The target is the MaoC-like domain-containing protein from Vibrio ishigakensis.

Target sequence: MFLTPYFVQENNQFHFTRAQASNFAKGIAGDFNPIHDEDNSRFCVPGDLLFAVMLQQEGISRSMEFTFSGMVTEGTELHINHESEENKAVVDENDKVYLACTVRAKTVRMPSLSKK

Starting binder, a nanobody numbered sequentially along the chain shown: EVQLVESGGGLVQPGGSLRLSCAASGRTSNTFFMGWYRQAPGKGRELVAGIFVARGVPGYADSVKGRFTISRDNAKNTLYLQMNSLRPEDTAVYYCAFIKRKDYYGSIIYLGYWGQGTLVTVSS

Predicted starting complex, target first:
Amino acid sequence: MFLTPYFVQENNQFHFTRAQASNFAKGIAGDFNPIHDEDNSRFCVPGDLLFAVMLQQEGISRSMEFTFSGMVTEGTELHINHESEENKAVVDENDKVYLACTVRAKTVRMPSLSKK
Amino acid sequence: EVQLVESGGGLVQPGGSLRLSCAASGRTSNTFFMGWYRQAPGKGRELVAGIFVARGVPGYADSVKGRFTISRDNAKNTLYLQMNSLRPEDTAVYYCAFIKRKDYYGSIIYLGYWGQGTLVTVSS
């Protein structure tokens, strides 16, 4: 799939190396913020990479609003916690929340112009 | 605030080709990702191909690599999917999707938009 070079996944858990996160920030997202450099003492994983994992794992068939509540560092083991159909969170093994996702299931159906 | 219109679906024989188009209108600035999803009867939606907009990097599902090519025309604000060497298992409704990224004080908000889809049927 798309993201294989940019994260490590085992079963329902995933984590990032500094190299993976930095390569995504620079090579995919165009994000050159130094906080995503491999050698930065205050290193963190870019939020766009967390979203991209959610994109791959959970899809985008619904409107999704993401709120970040913690900085992910390299090696943090994460999983997706499904509180409900509409609320998901990326959490660590201690239930600390790093990303809260509100999924809006309702979409107004519109005729496709391709049907005309 | 983004409107997407897919076109180019139809009936085609195995081995044939189709080109899907997705015309976007409205506020498409801050687009993070553009992609094509498909949904076969009785199955969930599958991400087929996409472009991360910042660096223009395309990605493909393994099932379509080498057969499908995603591209865009920024002047026309249109995303394309060239589908070659079509197989019966490619039969699905194909949906275009755009994802915008907004920075909001202390958060990043991702908003997804998609059209109603275009049917592709591959059958002998």

Every structure and every verdict you are about to hear is computed; nobody has measured binding here.

## Mutant 1: F33Q and R55M

Our first mutant carries two edits. Phe33, in the binder's CDR1, rests against the target's Phe2 and Leu55. Arg55, in CDR2, lies along the target's Gly27, Ile28 and Gly30. Make your guess.

Against the target, the F33Q/R55M variant is predicted to perform on par with the current lead, so the starting design stays. Gln33 now only grazes Phe2 and Leu55, while Met55 covers the same three residues as the arginine did. Methionine is also a long side chain, so it can plausibly stand in for arginine at 55.

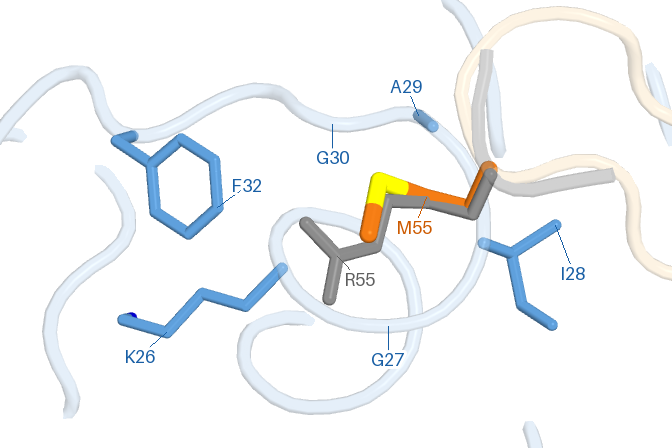
Close-up of R55M, with the old side chain in gray, the new one in orange, and target residues including Gly27, Ile28 and Gly30 in blue. Dashes in these pictures mark polar contacts in a single prediction; some don't hold up in repeat predictions, and the text doesn't count them.

## Mutant 2: F32L and R55Y

Back to the starting design, and to CDR1 and CDR2 again. Phe32 sits against the target's Asp48 and Phe51. Arg55 still lies along Gly27, Ile28 and Gly30. We replace both.

Against the target, the F32L/R55Y form is predicted to perform worse than the current lead, which we keep. Leu32 still meets Asp48 and Phe51. Tyr55 gains a backbone-to-backbone hydrogen bond with Ile28 but leaves Gly30, and the binder's Val57 loses its own contact with Ile28. One possible reason is that leucine lacks the aromatic ring that faced Phe51, though the two edits are not separated.

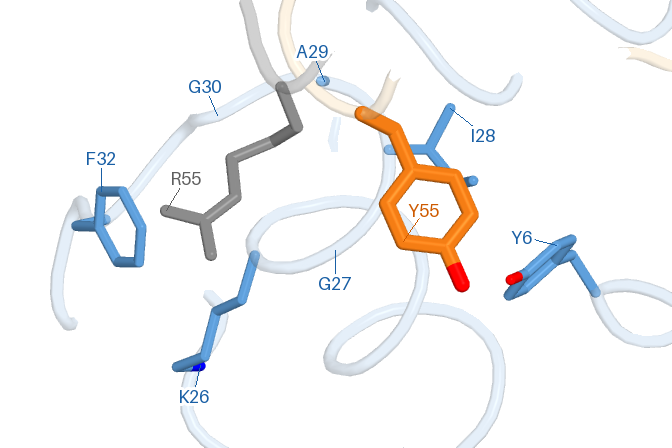
Close-up of R55Y near the target's Gly27, Ile28 and Gly30.

## Mutant 3: K100L, K102Y and L111P

Now three edits in CDR3, again on the starting design. Lys100 and Lys102 have no lasting contact with the target. Leu111 makes only light contact with the target's Met64 and Glu65.

Variant K100L/K102Y/L111P is predicted to behave as a binder equivalent to the current lead, and nothing is carried forward. Leu100 and Tyr102 find no stable partner on the target either, and Pro111 gives up the light touch that Leu111 had. The likely reason is simple: little contact was at stake at these positions.

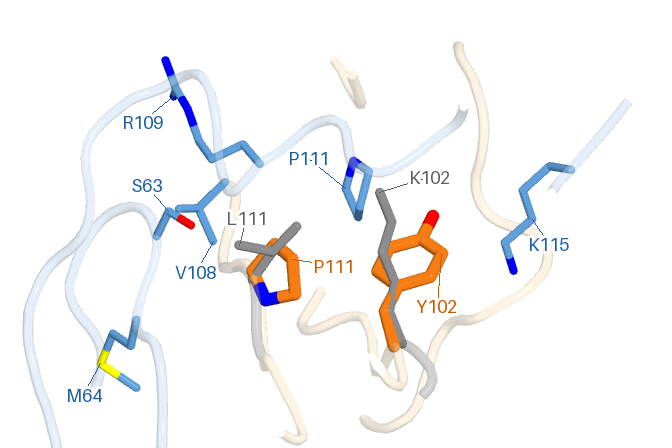
Close-up of L111P and K102Y, the old binder laid onto the new pose, with target residues including Ser63, Met64 and Pro111.

## Mutant 4: V57I and I109R

Next, one edit in CDR2 and one in CDR3. Val57 touches the target's Ile28. Ile109 leans on the target's Glu65, so here we bring a positive charge up to a negative one.

There is reason to expect that V57I/I109R makes binding to the target neither stronger nor weaker, and the lead is unchanged. Ile57 keeps its contact with Ile28. Arg109 stays against Glu65 and forms a salt bridge with it. Opposite charges do attract, but arginine gives up isoleucine's greasy surface, which may cancel the benefit.

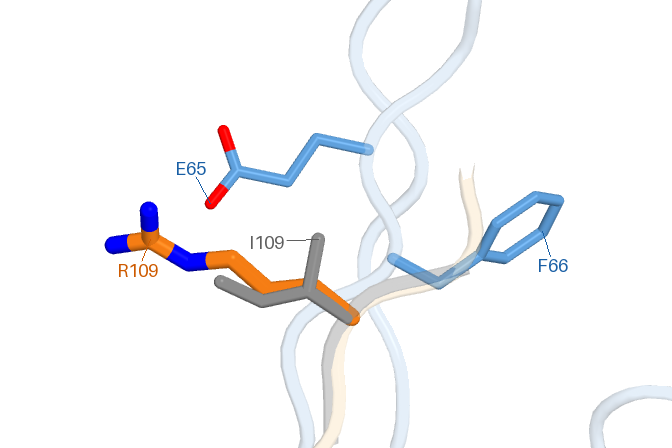
Close-up of I109R beside the target's Glu65 and Phe66.

## Mutant 5: F32Y, F52H and G59S

Three more edits, all on the starting design. Phe32, in CDR1, sits against Asp48 and Phe51. Phe52, in CDR2, is buried among the target's Phe2, Leu3, Phe24, Ile28 and Ala52. Gly59, also in CDR2, just reaches Phe2.

Against the target, the F32Y/F52H/G59S variant is predicted to perform far worse than the current lead, which survives. The model finds no placement it trusts for this mutant, so we have no reliable new contacts to read. A plausible reason is polarity: histidine is a poor match for the greasy surroundings of Phe52. How much each edit contributes, we can't tell.

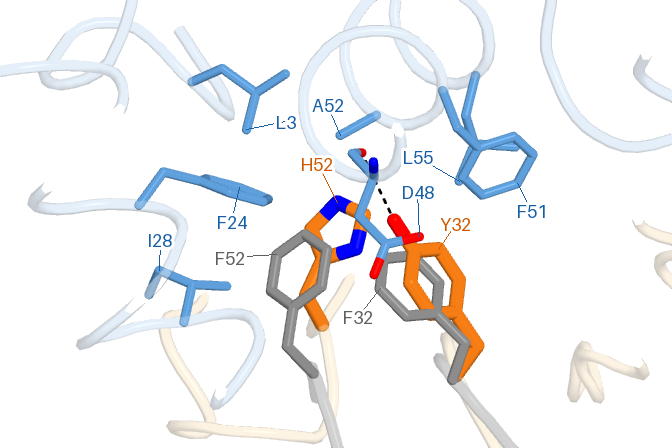
Close-up of F52H and F32Y, with target residues including Phe24, Ile28, Asp48 and Phe51.

## Mutant 6: G59F and G112L

Here two glycines receive side chains. Gly59, in CDR2, just reaches the target's Phe2. Gly112, in CDR3, lightly meets the target's Ser63.

Against the target, the G59F/G112L form is predicted to perform far better than the current lead. Both edits are carried forward. Phe59 now covers Phe2 and Leu55. Leu112 rests on Ser61 and Arg62, and its backbone hydrogen-bonds to Ser63. The whole pose shifts: Leu47 moves from Phe2 to Leu55, Ser107 picks up Glu65, and Ile99 lets go of Ile60. The probable reason is added nonpolar surface where glycine had none, but the credit belongs to the pair.

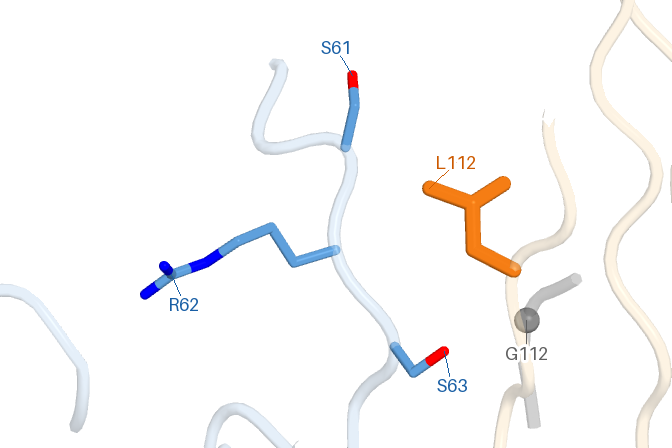
Close-up of G112L near the target's Ser61, Arg62 and Ser63.

## Mutant 7: S107N, I109D and Y110M

We build on the new lead, with three edits close together in CDR3. Ser107 hydrogen-bonds to the target's Glu65 and Thr67. Ile109 rests on Glu65 and Arg104. Tyr110 hydrogen-bonds to Asp48, lies against Phe51 and Phe66, and pairs backbone to backbone with Met64.

Variant S107N/I109D/Y110M is predicted to behave as a badly compromised binder, so the lead stays put. Asn107 keeps only the bond to Thr67. Met110 keeps its greasy contacts and the backbone pairing but loses Asp48. Asp109 places a negative charge close to Glu65, and that repulsion is a likely part of the trouble. The pose shifts as well, and the backbone bond from Leu112 to Ser63 disappears.

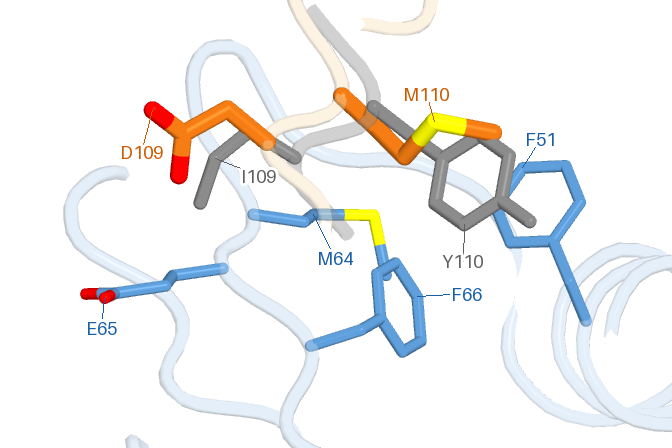
Close-up of Y110M and I109D, the old binder laid onto the new pose, with the target's Phe51, Met64, Glu65 and Phe66.

## Mutant 8: K102F

A single edit this time. Lys102, in CDR3, has no lasting contact with the target, and we swap its charge for an aromatic ring.

There is reason to expect that K102F makes binding to the target stronger. The new lead therefore carries G59F, G112L and K102F. Yet Phe102 shows no lasting contact in this comparison either, so the contacts don't explain the predicted gain.

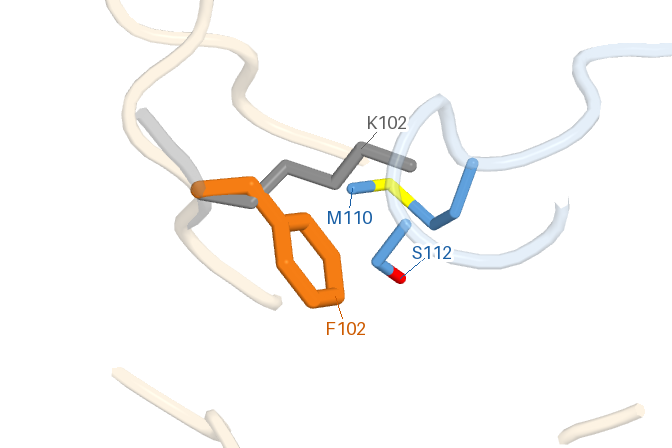
Close-up of K102F near the target's Met110 and Ser112.

## Mutant 9: Y110W and L111I

Two neighbors in CDR3. Tyr110 still bonds to Asp48, lies against Phe51 and Phe66, and pairs with the backbone of Met64. Leu111 touches the target's Val108.

Against the target, the Y110W/L111I variant is predicted to perform far worse than the current lead, and neither edit is kept. That may surprise you, because Trp110 keeps Asp48 and spreads over more of the target, adding Gly47, Phe68 and Leu99. But its backbone now pairs with Phe66, Ile111 moves to Arg104, and the pose shifts. Tyr37, Leu47 and Ser107 lose contacts with Ile60, Leu55 and Glu65. Perhaps tryptophan is simply too large to fit without disturbing its neighbors.

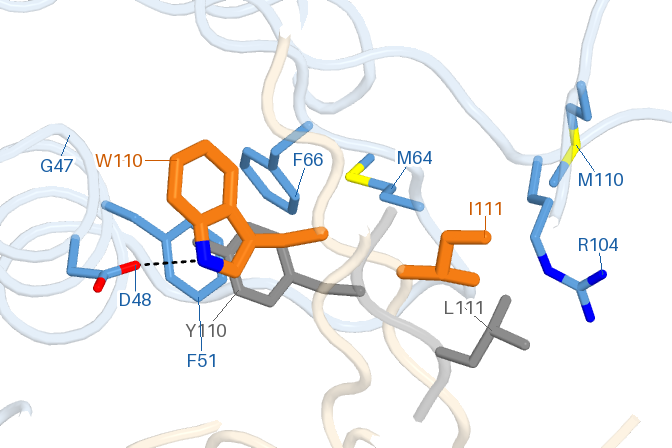
Close-up of Y110W and L111I, with target residues including Asp48, Phe51, Phe66 and Arg104.

## Mutant 10: V57T

One edit in CDR2. Val57 touches the target's Ile28, and threonine is close to it in size but more polar.

Against the target, the V57T form is predicted to perform on a par with the current lead, which doesn't change. Thr57 still meets Ile28, and the binder's Asp62 gains a contact with Met1. The similar size of the two side chains probably explains the small effect.

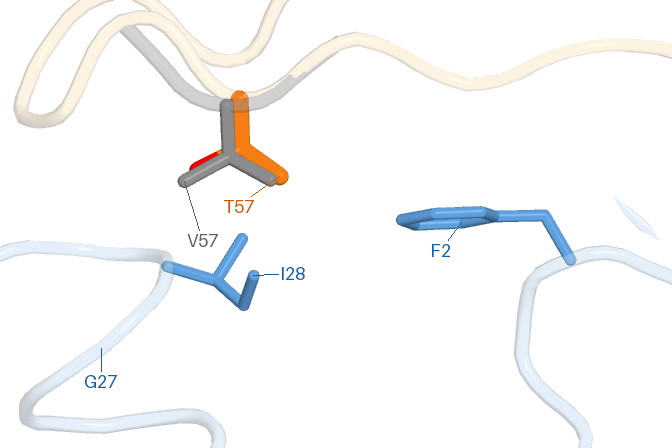
Close-up of V57T beside the target's Phe2, Gly27 and Ile28.

## Mutant 11: R27F, F59L and L111V

Three edits across three loops. Arg27, in CDR1, has no stable partner on the target. Phe59, in CDR2, covers Phe2. Leu111, in CDR3, touches Val108.

Variant R27F/F59L/L111V is predicted to behave as a severely compromised binder, and we leave it behind. Phe27 still finds no partner. Leu59 holds on to Phe2, while Val111 only brushes Met110. With the pose shifted, Phe33 and Leu47 both lose Leu55, and Tyr37 loses its hydrogen bond to the backbone of Ile60. The smaller side chains at 59 and 111 may support the interface less well, but nothing here separates the three edits.

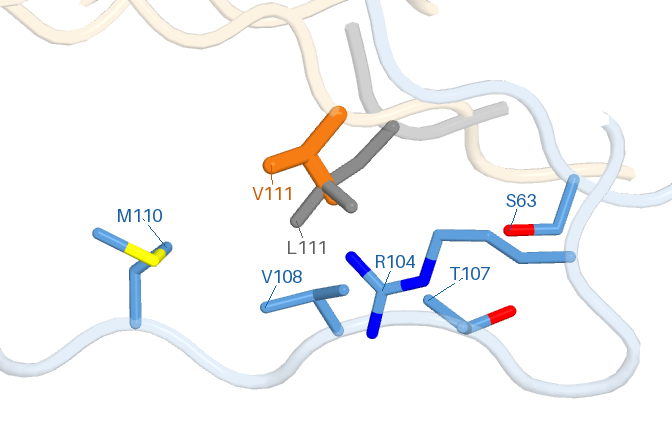
Close-up of L111V, with target residues including Arg104, Val108 and Met110.

## Mutant 12: L112P

Now a single edit at a position we already know. Leu112, in CDR3, rests on Ile60 and Ser61, and its backbone hydrogen-bonds to Ser63.

There is reason to expect that L112P makes binding to the target much weaker, so leucine stays. Pro112 touches Ile60 and Met64, but the bond to Ser63 is gone. Elsewhere, Tyr37, Leu47 and Ser107 lose partners, even as Phe52, Ile99 and Trp114 gain some. Proline's backbone is stiffer and less able to hydrogen-bond, which likely matters here.

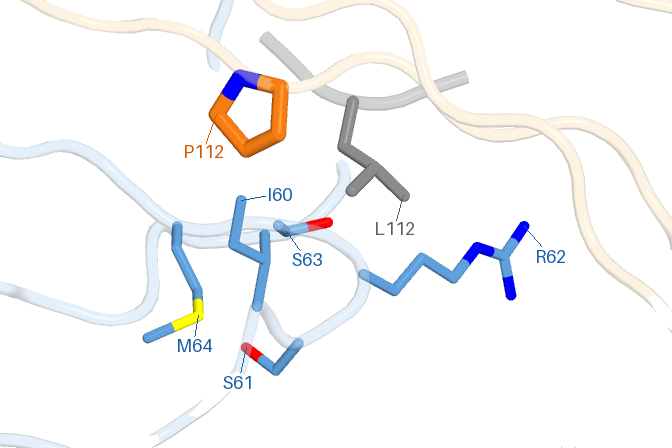
Close-up of L112P near the target's Ile60, Ser61, Ser63 and Met64.

## Mutant 13: Y104W and S107R

Two more edits in CDR3. Tyr104 lies on the target's Pro111. Ser107 hydrogen-bonds to Glu65 and Thr67.

Against the target, the Y104W/S107R variant is predicted to perform worse than the current lead, and we don't adopt it. Trp104 moves over to Met110. Arg107 forms a salt bridge with Glu65 and still touches Thr67. So an attractive charge pair appears and the prediction still falls. The contacts don't tell us why.

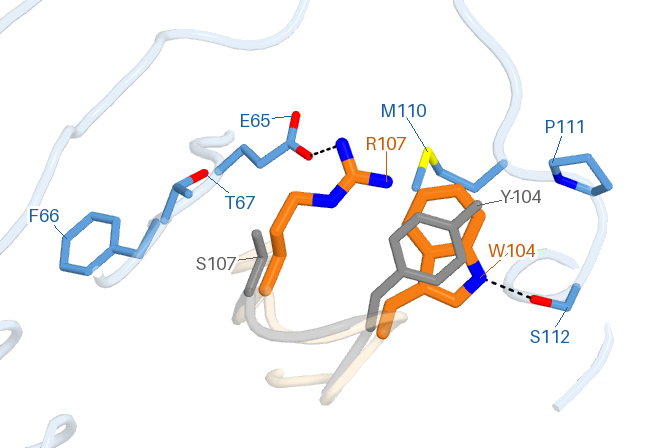
Close-up of S107R and Y104W, with target residues including Glu65, Thr67, Met110 and Pro111.

## Mutant 14: F33L, V57T and G106H

Three edits, one in each CDR. Phe33 touches Leu55. Val57 touches Ile28. Gly106 lightly meets the target's Thr67 and Phe68.

Against the target, the F33L/V57T/G106H form is predicted to perform better than the current lead. All three edits join G59F, G112L and K102F. Leu33 only skims Phe51 and Leu55, and Thr57 keeps Ile28. His106 pairs backbone to backbone with Phe68, while Ser107 loses its contacts with Glu65 and Thr67. That new pairing may help. V57T alone was predicted to make no real difference, but we can't divide the gain among the three.

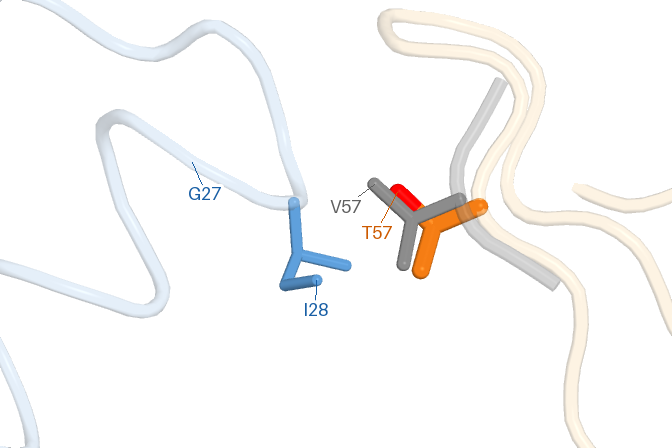
Close-up of V57T beside the target's Gly27 and Ile28.

## Mutant 15: F59G and F102Y

Two aromatic positions are tested together. Phe59, in CDR2, covers Phe2 and Leu55. Phe102, in CDR3, now does have a partner, the target's Met110.

Variant F59G/F102Y is predicted to behave as a compromised binder, so both phenylalanines remain. Gly59 hardly reaches Phe2, while Tyr102 still meets Met110. Leu47, Ser107 and Leu112 pick up contacts, without rescuing the prediction. The lost nonpolar surface at 59 is the likelier reason, though F102Y is not tested alone.

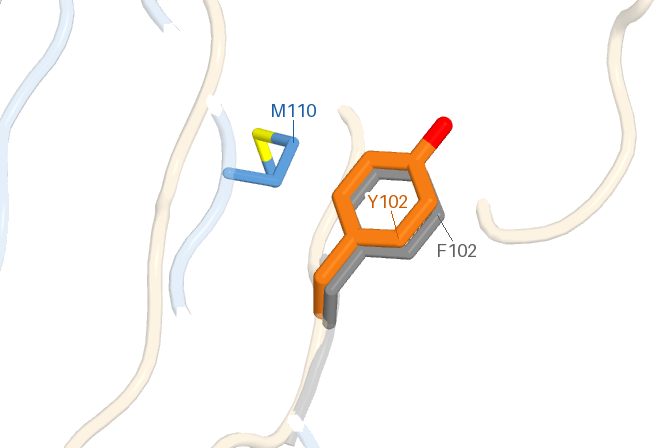
Close-up of F102Y beside the target's Met110.

## Mutant 16: L33I, Y105G and L111Y

Three edits once more. Leu33, in CDR1, skims Phe51 and Leu55. In CDR3, Tyr105 just reaches the target's Lys116, and Leu111 lightly meets Ser63 and Arg104.

There is reason to expect that L33I/Y105G/L111Y makes binding to the target weaker, and the lead holds. Ile33 does what Leu33 did, Gly105 has no partner, and Tyr111 settles on Ser63 and Val108. Meanwhile Leu47 and Phe59 both lose Leu55, and Tyr37 loses its bond to the backbone of Ile60. The larger tyrosine at 111 may disturb these neighbors, but the edits are not separated.

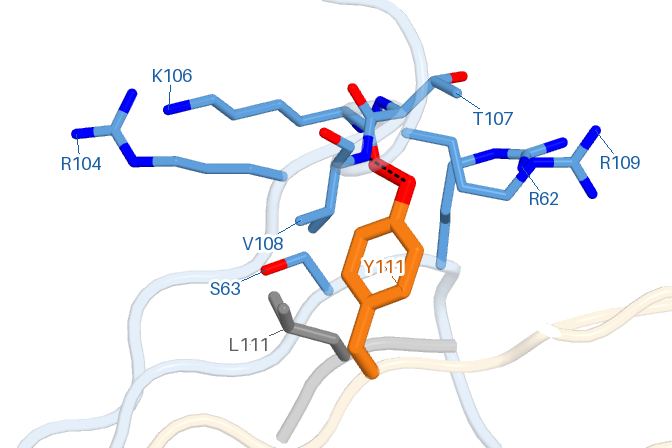
Close-up of L111Y, with target residues including Ser63, Arg104 and Val108.

## Where we end up

The overall best is the lead from mutant 14, carrying F33L, V57T, G59F, K102F, G106H and G112L. It is predicted to be far better than the starting design.

Final binder sequence: EVQLVESGGGLVQPGGSLRLSCAASGRTSNTFLMGWYRQAPGKGRELVAGIFVARGTPFYADSVKGRFTISRDNAKNTLYLQMNSLRPEDTAVYYCAFIKRFDYYHSIIYLLYWGQGTLVTVSS

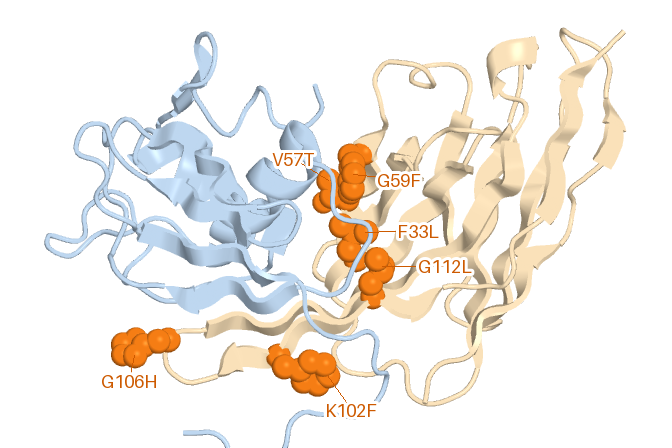
The whole final complex, target in pale blue and binder in pale orange, with the side chains that differ from the start as orange spheres.

## What this target wants from a binder

The predictions favor a greasy, aromatic CDR2. Phe52 sits among Phe2, Phe24 and Ile28, and the one mutant that makes it polar fares far worse, in company with other edits. Phe59 covers Phe2 and Leu55, and both mutants that replace it do worse, again in company. At 57, valine, isoleucine and threonine all look acceptable.

In CDR1, keep Phe32 against Phe51; both mutants that change it lose ground, though other edits came along each time. Position 33 appears more forgiving.

In CDR3, the predictions favor Tyr110, which joins a hydrogen bond to Asp48 with aromatic contact to Phe51 and Phe66. Arg101 forms a salt bridge with Asp48 and was never varied, so its value is untested. Leucine at 112 is clearly preferred to proline, and phenylalanine at 102 to lysine, though the reason for the latter is unclear.

Around Glu65, avoid adding negative charge. Don't count on positive charge either: arginine forms the salt bridge at 109 and at 107, yet neither mutant is predicted to improve. More contact isn't automatically better, as tryptophan at 110 suggests. What the predictions favor is nonpolar surface that fits, with the neighboring contacts left in place.